# Changing a minibinder against an ArsR family regulator

The target is a DNA-binding transcriptional regulator of the ArsR family.

Target sequence: MSTDDEDDRLFKALAHRSRRRILDALKAGPRTTGMLCDLVPELDRCTVMQHLKVLEDAGVVVVERRGRERWNHLDALPIHAIHERWIGPYAAYAASMLSRLKRTSEQEAKAPRTLEQTDAAQSEGDRPNGLASRRR

Starting binder sequence: MSRREEVAEEMIKYAKEKYGMDDESAKIFKKAMKEMSDEFFEEFAKMPLKPKMMFAALILIIYYQ

Predicted complex (target, then binder):
């Protein structure tokens, strides 16, 4: 299976709002399929399972079986791999551009270039009040 | 139609056809294209197609919900 196929599956996984909501729910820790259904009640279980299949095929969800339960884990490694493979050749411009988009001068922990450094899209001026910035 | 809108429209058409991009994701991408700086847009528009689509994937997960 080629890296082009892996990249295509990752873009597909991220190009749907419901799948991004599932990934957001997994940021807080692993969750069973039932827990995910409770967190996205506008989707029936069949639809949630279809989204989880797309996410699993892309490698951003890894399943751990605990008895009869299916625990879904977020794995950000495929996202990081795309950053290394495709953004790295443009590193000087990409790093600068992502930093400007993030507006995260308050970040102090590690290098703020990772996806987990939260969201440059969280500018105060135009941000809807959906997610309060963790950075406050 | 602005050049940013033309680039966004072409990428969105491709993404909808090839990857099943939904309308909400397309709206996020259009917004990011309008809000990025001119300097950033000029470099972004020059990228080959695959890096451009992968950068769009990062925009979708990092910048808007």

All structures and binding outcomes here come from computed models of the complex, not from measurements.

## Y19S

Q: Binder Y19, in helix 1, lies against target D8, F11 and K12 and hydrogen-bonds to D8. What does serine do here?

A: Predicted binding is about the same, so the starting design stays. S19 still touches target F11 and K12 but loses D8, suggesting that the hydrogen bond is dispensable.

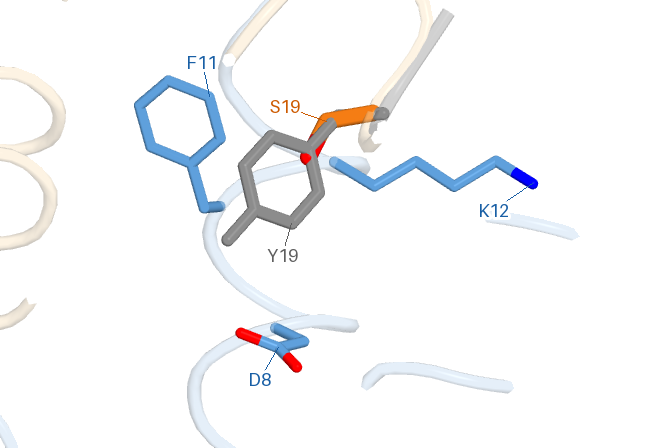
Y19S beside target D8, F11 and K12, with the old side chain gray, the new one orange and target residues blue. The close-ups each come from a single predicted structure, whose polar contacts are dashed; the text follows the consensus of the predictions, so the two can differ.

## A15I and D22V

Q: Binder A15, in helix 1, touches target F11. The binder's loop residue D22 rests against target H16 and hydrogen-bonds to the backbones of target A15 and R17. What follows from isoleucine at 15 and valine at 22?

A: The mutant ranks far lower and cannot be placed reliably. Crowding near target F11 or lost loop hydrogen bonding could each be responsible.

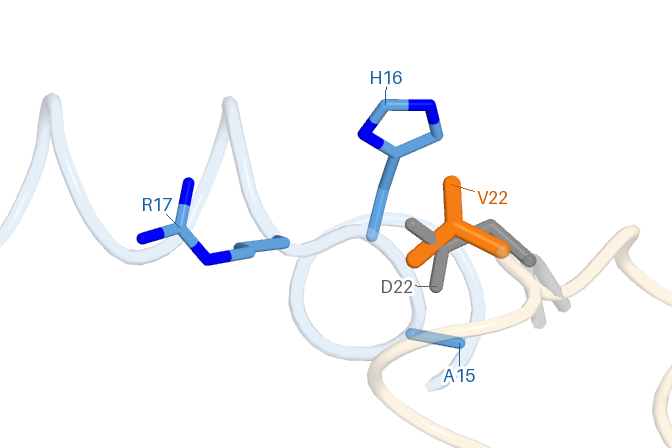
D22V overlaid on the earlier pose, with target A15, H16 and R17.

## Y19N and I62R

Q: Binder Y19, which meets target D8, F11 and K12, becomes asparagine. Binder I62, in helix 4 and without a consistent target contact, becomes arginine. How does the pair fare?

A: These changes are predicted to weaken binding. The model settles on no dependable arrangement, and this mutant alone cannot show which change is responsible.

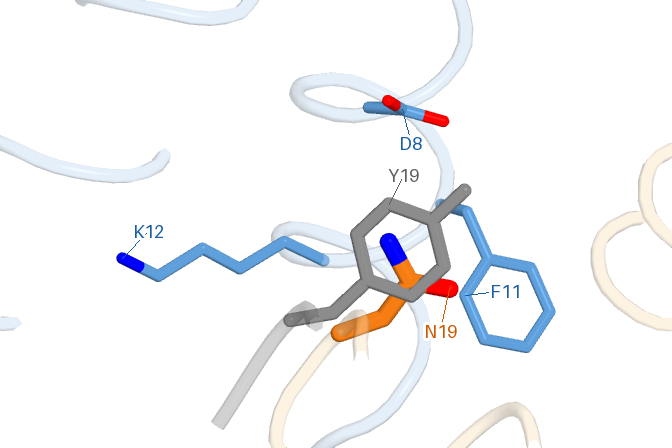
Y19N near target D8, F11 and K12.

## L60E

Q: Binder L60, in helix 4, sits against target A15 and R20, and its backbone hydrogen-bonds to R20. What happens with glutamate?

A: L60E is predicted to destabilize the complex greatly, leaving its geometry uncertain. Although an arginine is nearby, partly burying a charge probably costs more than a salt bridge could repay.

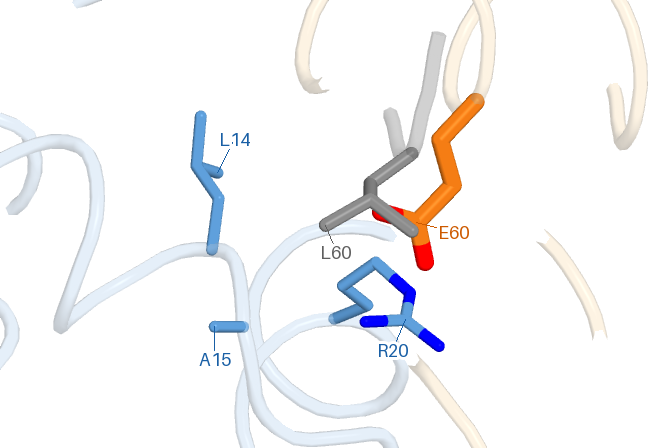
L60E superimposed on the earlier pose, with target L14, A15 and R20.

## F55Y and Y63G

Q: In binder helix 4, F55 contacts target I87 and L98, while Y63 contacts target L101 and K102. What if the first gains a hydroxyl and the second loses its side chain?

A: The rank hardly moves, and neither change is kept. The binder shifts, with Y55 meeting target A94 and G63 finding no regular partner. This largely nonpolar stretch of the target seems to allow more than one fit.

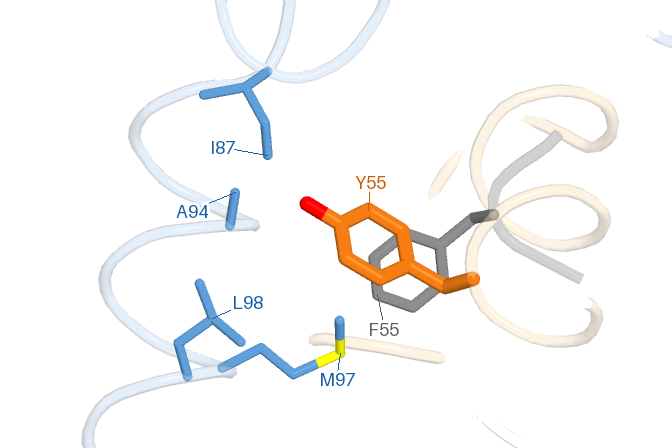
F55Y among target I87, A94, M97 and L98.

## L60A

Q: What if binder L60, the leucine against target A15 and R20, is shortened to alanine?

A: Predicted binding diminishes, though less than with glutamate, and no trustworthy placement emerges. Alanine adds no charge and can make the same backbone hydrogen bond, so leucine's nonpolar bulk probably matters in itself.

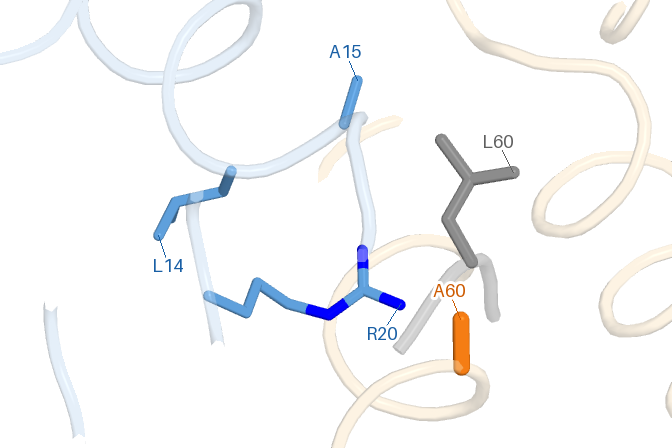
L60A next to target L14, A15 and R20.

## K18N and D22S

Q: Binder K18, in helix 1, only grazes target D8, while binder D22 engages target A15, H16 and R17. How do asparagine at 18 and serine at 22 compare?

A: They are far inferior by the score, and the binding mode is unresolved. Serine may lack the reach and charge that suit aspartate to the target's backbone, but K18N could contribute too.

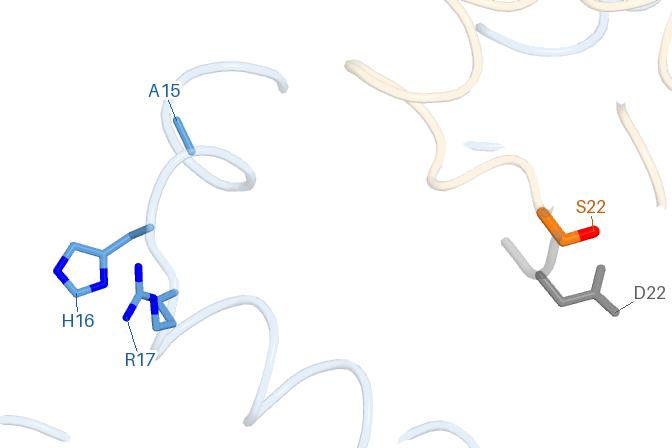
D22S with target A15, H16 and R17.

## P51L

Q: Binder P51, near the start of helix 4, nestles against target W86 and Y90. What is the effect of leucine?

A: The mutant ranks lower, with no reliable view of its contacts. Proline's compact ring may fit these aromatic side chains better, or help shape the helix's first turn.

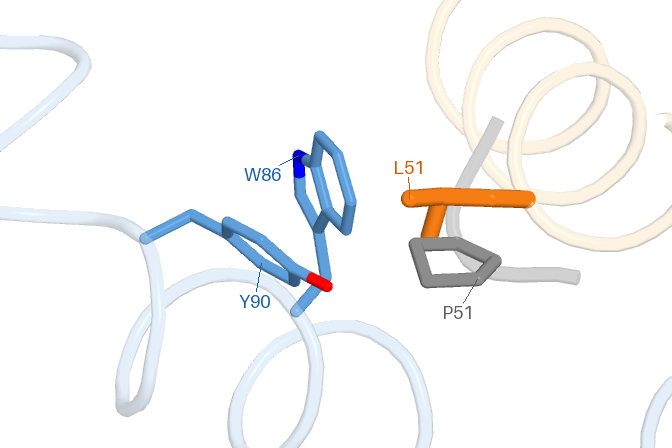
P51L beside target W86 and Y90.

## D22F

Q: Binder D22 touches target H16 and hydrogen-bonds to the target backbone on either side of it. What does phenylalanine do as the only change?

A: It is predicted to weaken binding sharply, and the binder's position becomes uncertain. This isolates position 22 as important. A bulky ring cannot replace aspartate's side-chain hydrogen bonding and may crowd the target's loop.

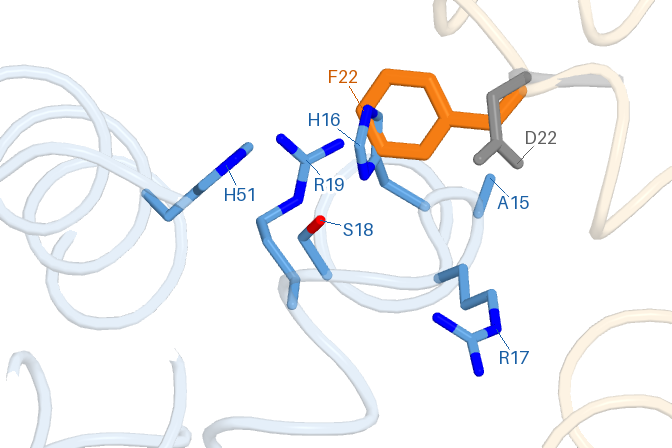
D22F laid over the earlier pose, with target A15 through R19 and H51.

## Y19N

Q: How does asparagine alone fare in place of binder Y19, the neighbor of target D8, F11 and K12?

A: It ranks about level with the best design so far and is not kept. Like serine, N19 retains target F11 and K12 but loses D8. Elsewhere, binder K31 gains a salt bridge to target E108, and binder Y64 meets target R20. The earlier drop with Y19N and I62R therefore probably came from I62R, alone or in combination.

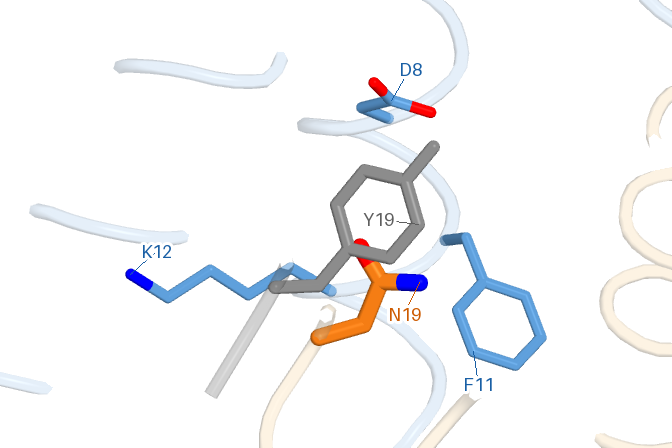
Y19N alongside target D8, F11 and K12.

## S37G

Q: Binder S37 lies in the loop between helices 2 and 3, without lasting target contact. What does glycine do?

A: Predicted binding is essentially unchanged, and serine stays. G37 is also off the interface, which may explain the tolerance, although some contacts elsewhere rearrange.

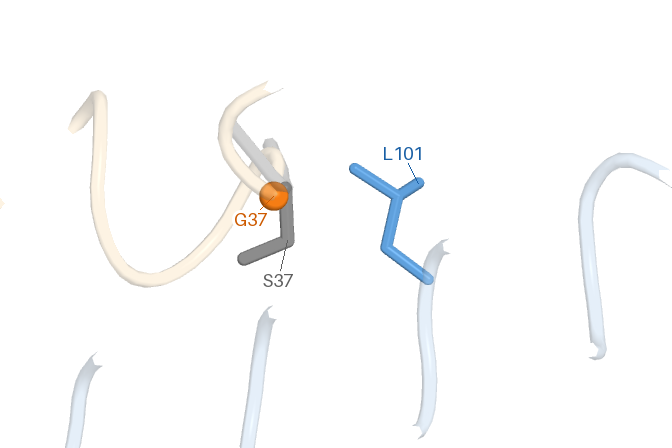
S37G with target L101, the old binder overlaid on the new pose.

## P51V

Q: What happens when valine replaces binder P51 against target W86 and Y90?

A: The change is predicted to destabilize the complex, and the model gives no firm placement. Since leucine also ranked lower, nonpolar character alone seems insufficient, and proline's shape or backbone constraint probably counts.

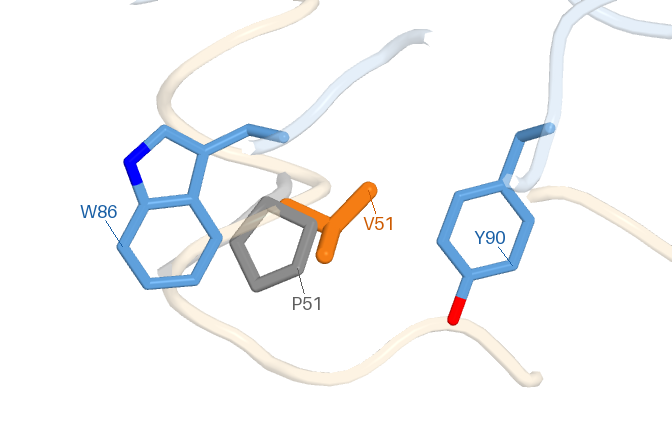
P51V near target W86 and Y90.

## S25D and Y63H

Q: Binder S25, in helix 2, touches target A15 and hydrogen-bonds to its backbone and to target R20. Binder Y63 meets target L101 and K102. What comes of aspartate at 25 with histidine at 63?

A: The pair is inferior by the score. Its contacts cannot be read with confidence, and either change could be the cause.

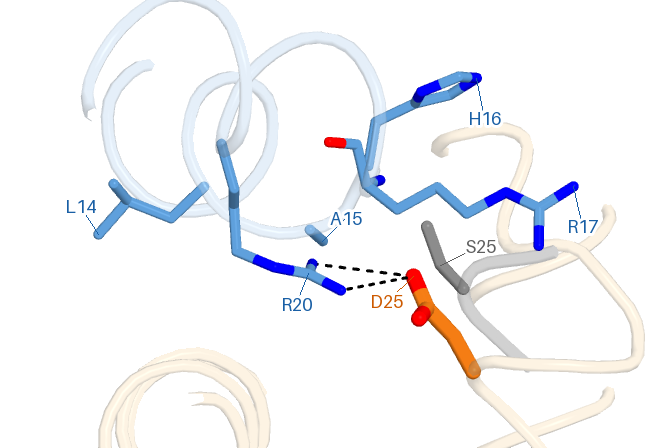
S25D among target L14, A15, H16, R17 and R20.

## S25D

Q: What if aspartate alone replaces binder S25, the hydrogen-bond partner of target A15 and R20?

A: S25D is enough to diminish predicted binding, again with uncertain geometry. Serine can donate a hydrogen bond to a backbone carbonyl, whereas charged aspartate cannot. That loss, or the added bulk, probably outweighs any attraction to target R20.

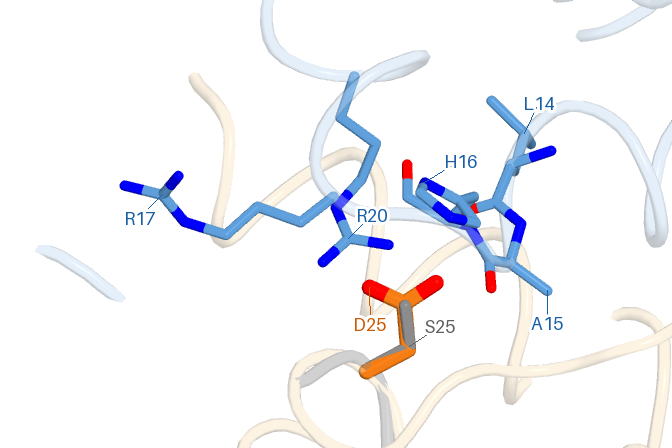
S25D overlaid on the earlier pose, with target L14 through R17 and R20.

## E24D

Q: Binder E24, in helix 2, leans against target R17. What follows from shortening it to aspartate?

A: The change is predicted to strengthen binding, and this mutant becomes the best design so far. Binder D24 still touches target R17, but the pose shifts. Binder I62 now reaches target L101, while binder Y64 meets target R20 and hydrogen-bonds to target D24. Binder Y63 loses target K102.

The local contact does not explain the gain. The shorter side chain may let the whole binder settle differently while preserving a negative charge beside the arginine.

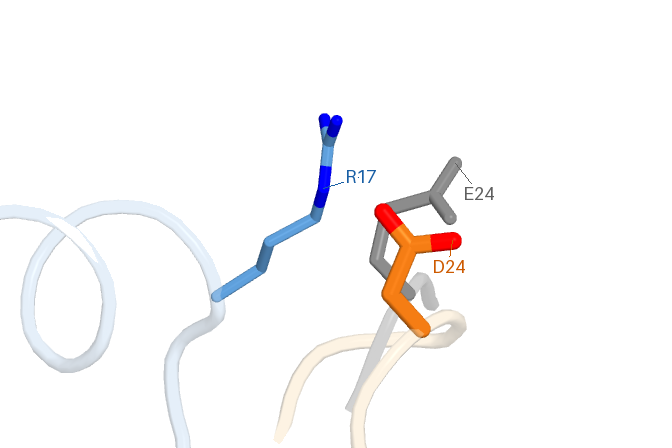
Binder change E24D beside target R17.

## M54A and Y64G

Q: Binder M54, in helix 4, contacts target D7, F11, I82 and W86. With E24D in place, binder Y64, just past that helix, touches target R20 and D24 and hydrogen-bonds to target D24 and K27. What do alanine at 54 and glycine at 64 do?

A: Together they are predicted to boost binding greatly, and both are carried forward with E24D. Binder A54 fits against target F11, W86 and I87, and the backbone of binder G64 hydrogen-bonds to target R20. New salt bridges join binder K18 to target D8 and binder K50 to target D7, although some packing around target F11 and A15 is lost.

Removing bulk may let helix 4 seat better and bring the lysines within reach of the acidic patch. Neither change appears alone, so the credit belongs to the pair.

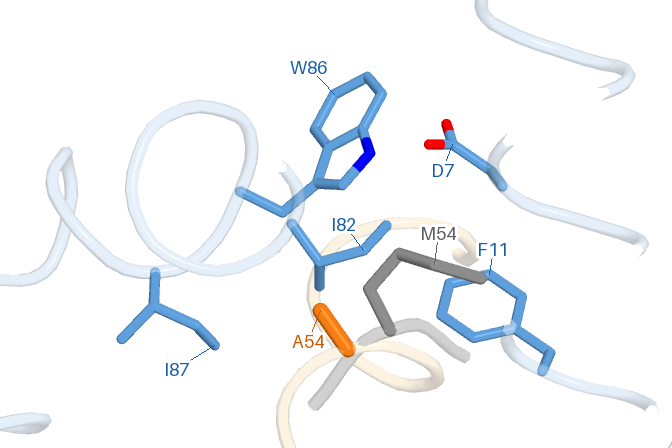
M54A among target D7, F11, I82, W86 and I87.

## S25K and M47Y

Q: Binder S25 hydrogen-bonds to target R20 and the backbone of target A15. Binder M47, in the loop before helix 4, touches target Y90. How do lysine at 25 and tyrosine at 47 fare?

A: This mutant ranks far below the best design so far and has no dependable pose. A long, positive side chain could crowd the serine's site and repel target R20, though M47Y may share the blame.

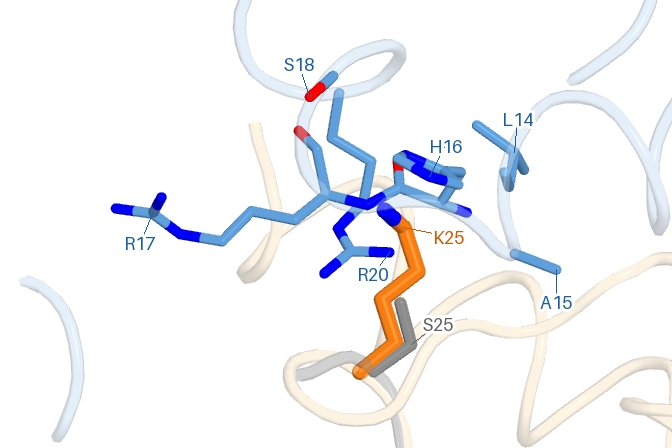
S25K superimposed on the earlier pose, with target L14 through S18 and R20.

## K30R

Q: Binder K30, in helix 2, has no persistent partner on the target. What is the effect of arginine?

A: The two designs are comparable by the score, and lysine is retained. R30 keeps the charge and likewise stays off the interface, which probably explains the tie.

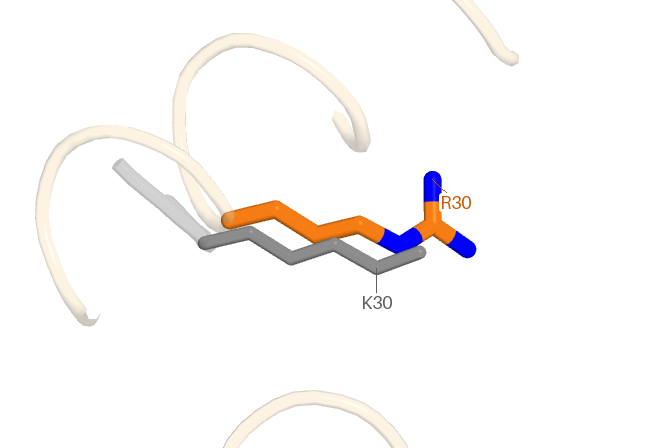
K30R, with no target residue close enough to draw.

## Y19A and G20E

Q: Binder Y19 contacts target D8, F11 and K12, and the adjoining loop residue G20 just brushes target A15. What happens with alanine at 19 and glutamate at 20?

A: Predicted binding weakens greatly, and the changes are dropped. Binder A19 retains target F11 and K12 but loses D8, while binder E20 forms a salt bridge with target K12. Farther away, binder K50 loses its salt bridges to target D4 and D7, and binder A57 leaves target F11.

Smaller residues at 19 were tolerated in the starting design, so losing glycine's flexibility is a plausible cause, though it is not isolated. A new salt bridge does not guarantee a better interface.

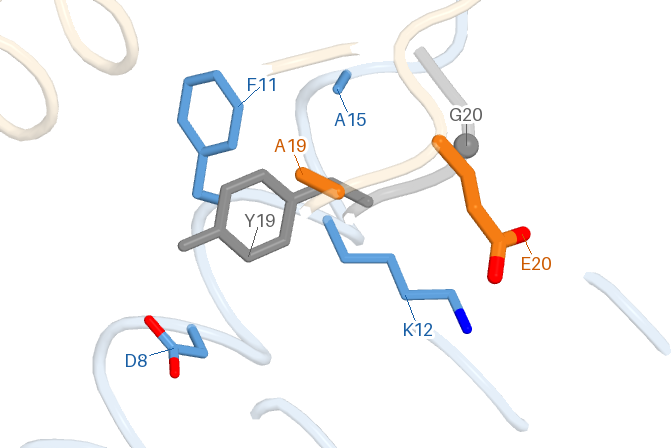
Y19A and G20E with target D8, F11, K12 and A15.

## The final design

The best design overall carries binder changes E24D, M54A and Y64G. It ranks far higher than the start, and its interface is predicted with confidence.

Final binder sequence: MSRREEVAEEMIKYAKEKYGMDDDSAKIFKKAMKEMSDEFFEEFAKMPLKPKMAFAALILIIYGQ

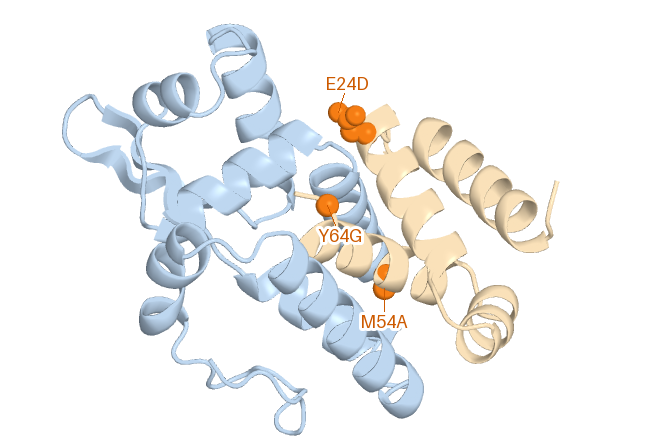
The final complex, with the target pale blue, the binder pale orange and side chains that differ from the start as orange spheres.

## What this target wants from a binder

The predictions favor a nonpolar face on binder helix 4, with P51, A54, F55, A57 and L58 covering the surface around target F11, W86, I87 and Y90. They prefer proline at 51, leucine at 60 beside target R20, and small residues at 54 and 64 as a pair.

Along target A15 to R20, they favor short polar side chains on the binder: aspartate at 22 and 24, and serine at 25. Binder lysines 18 and 50 complement the acidic patch of target D4, D7 and D8.

Binder positions 19, 30 and 37 tolerate the single changes tried. The predictions argue against a bulky ring at 22, aspartate at 25, leucine or valine at 51, and glutamate or alanine at 60. G20E, S25K and I62R also look unfavorable, though each appears only alongside another change.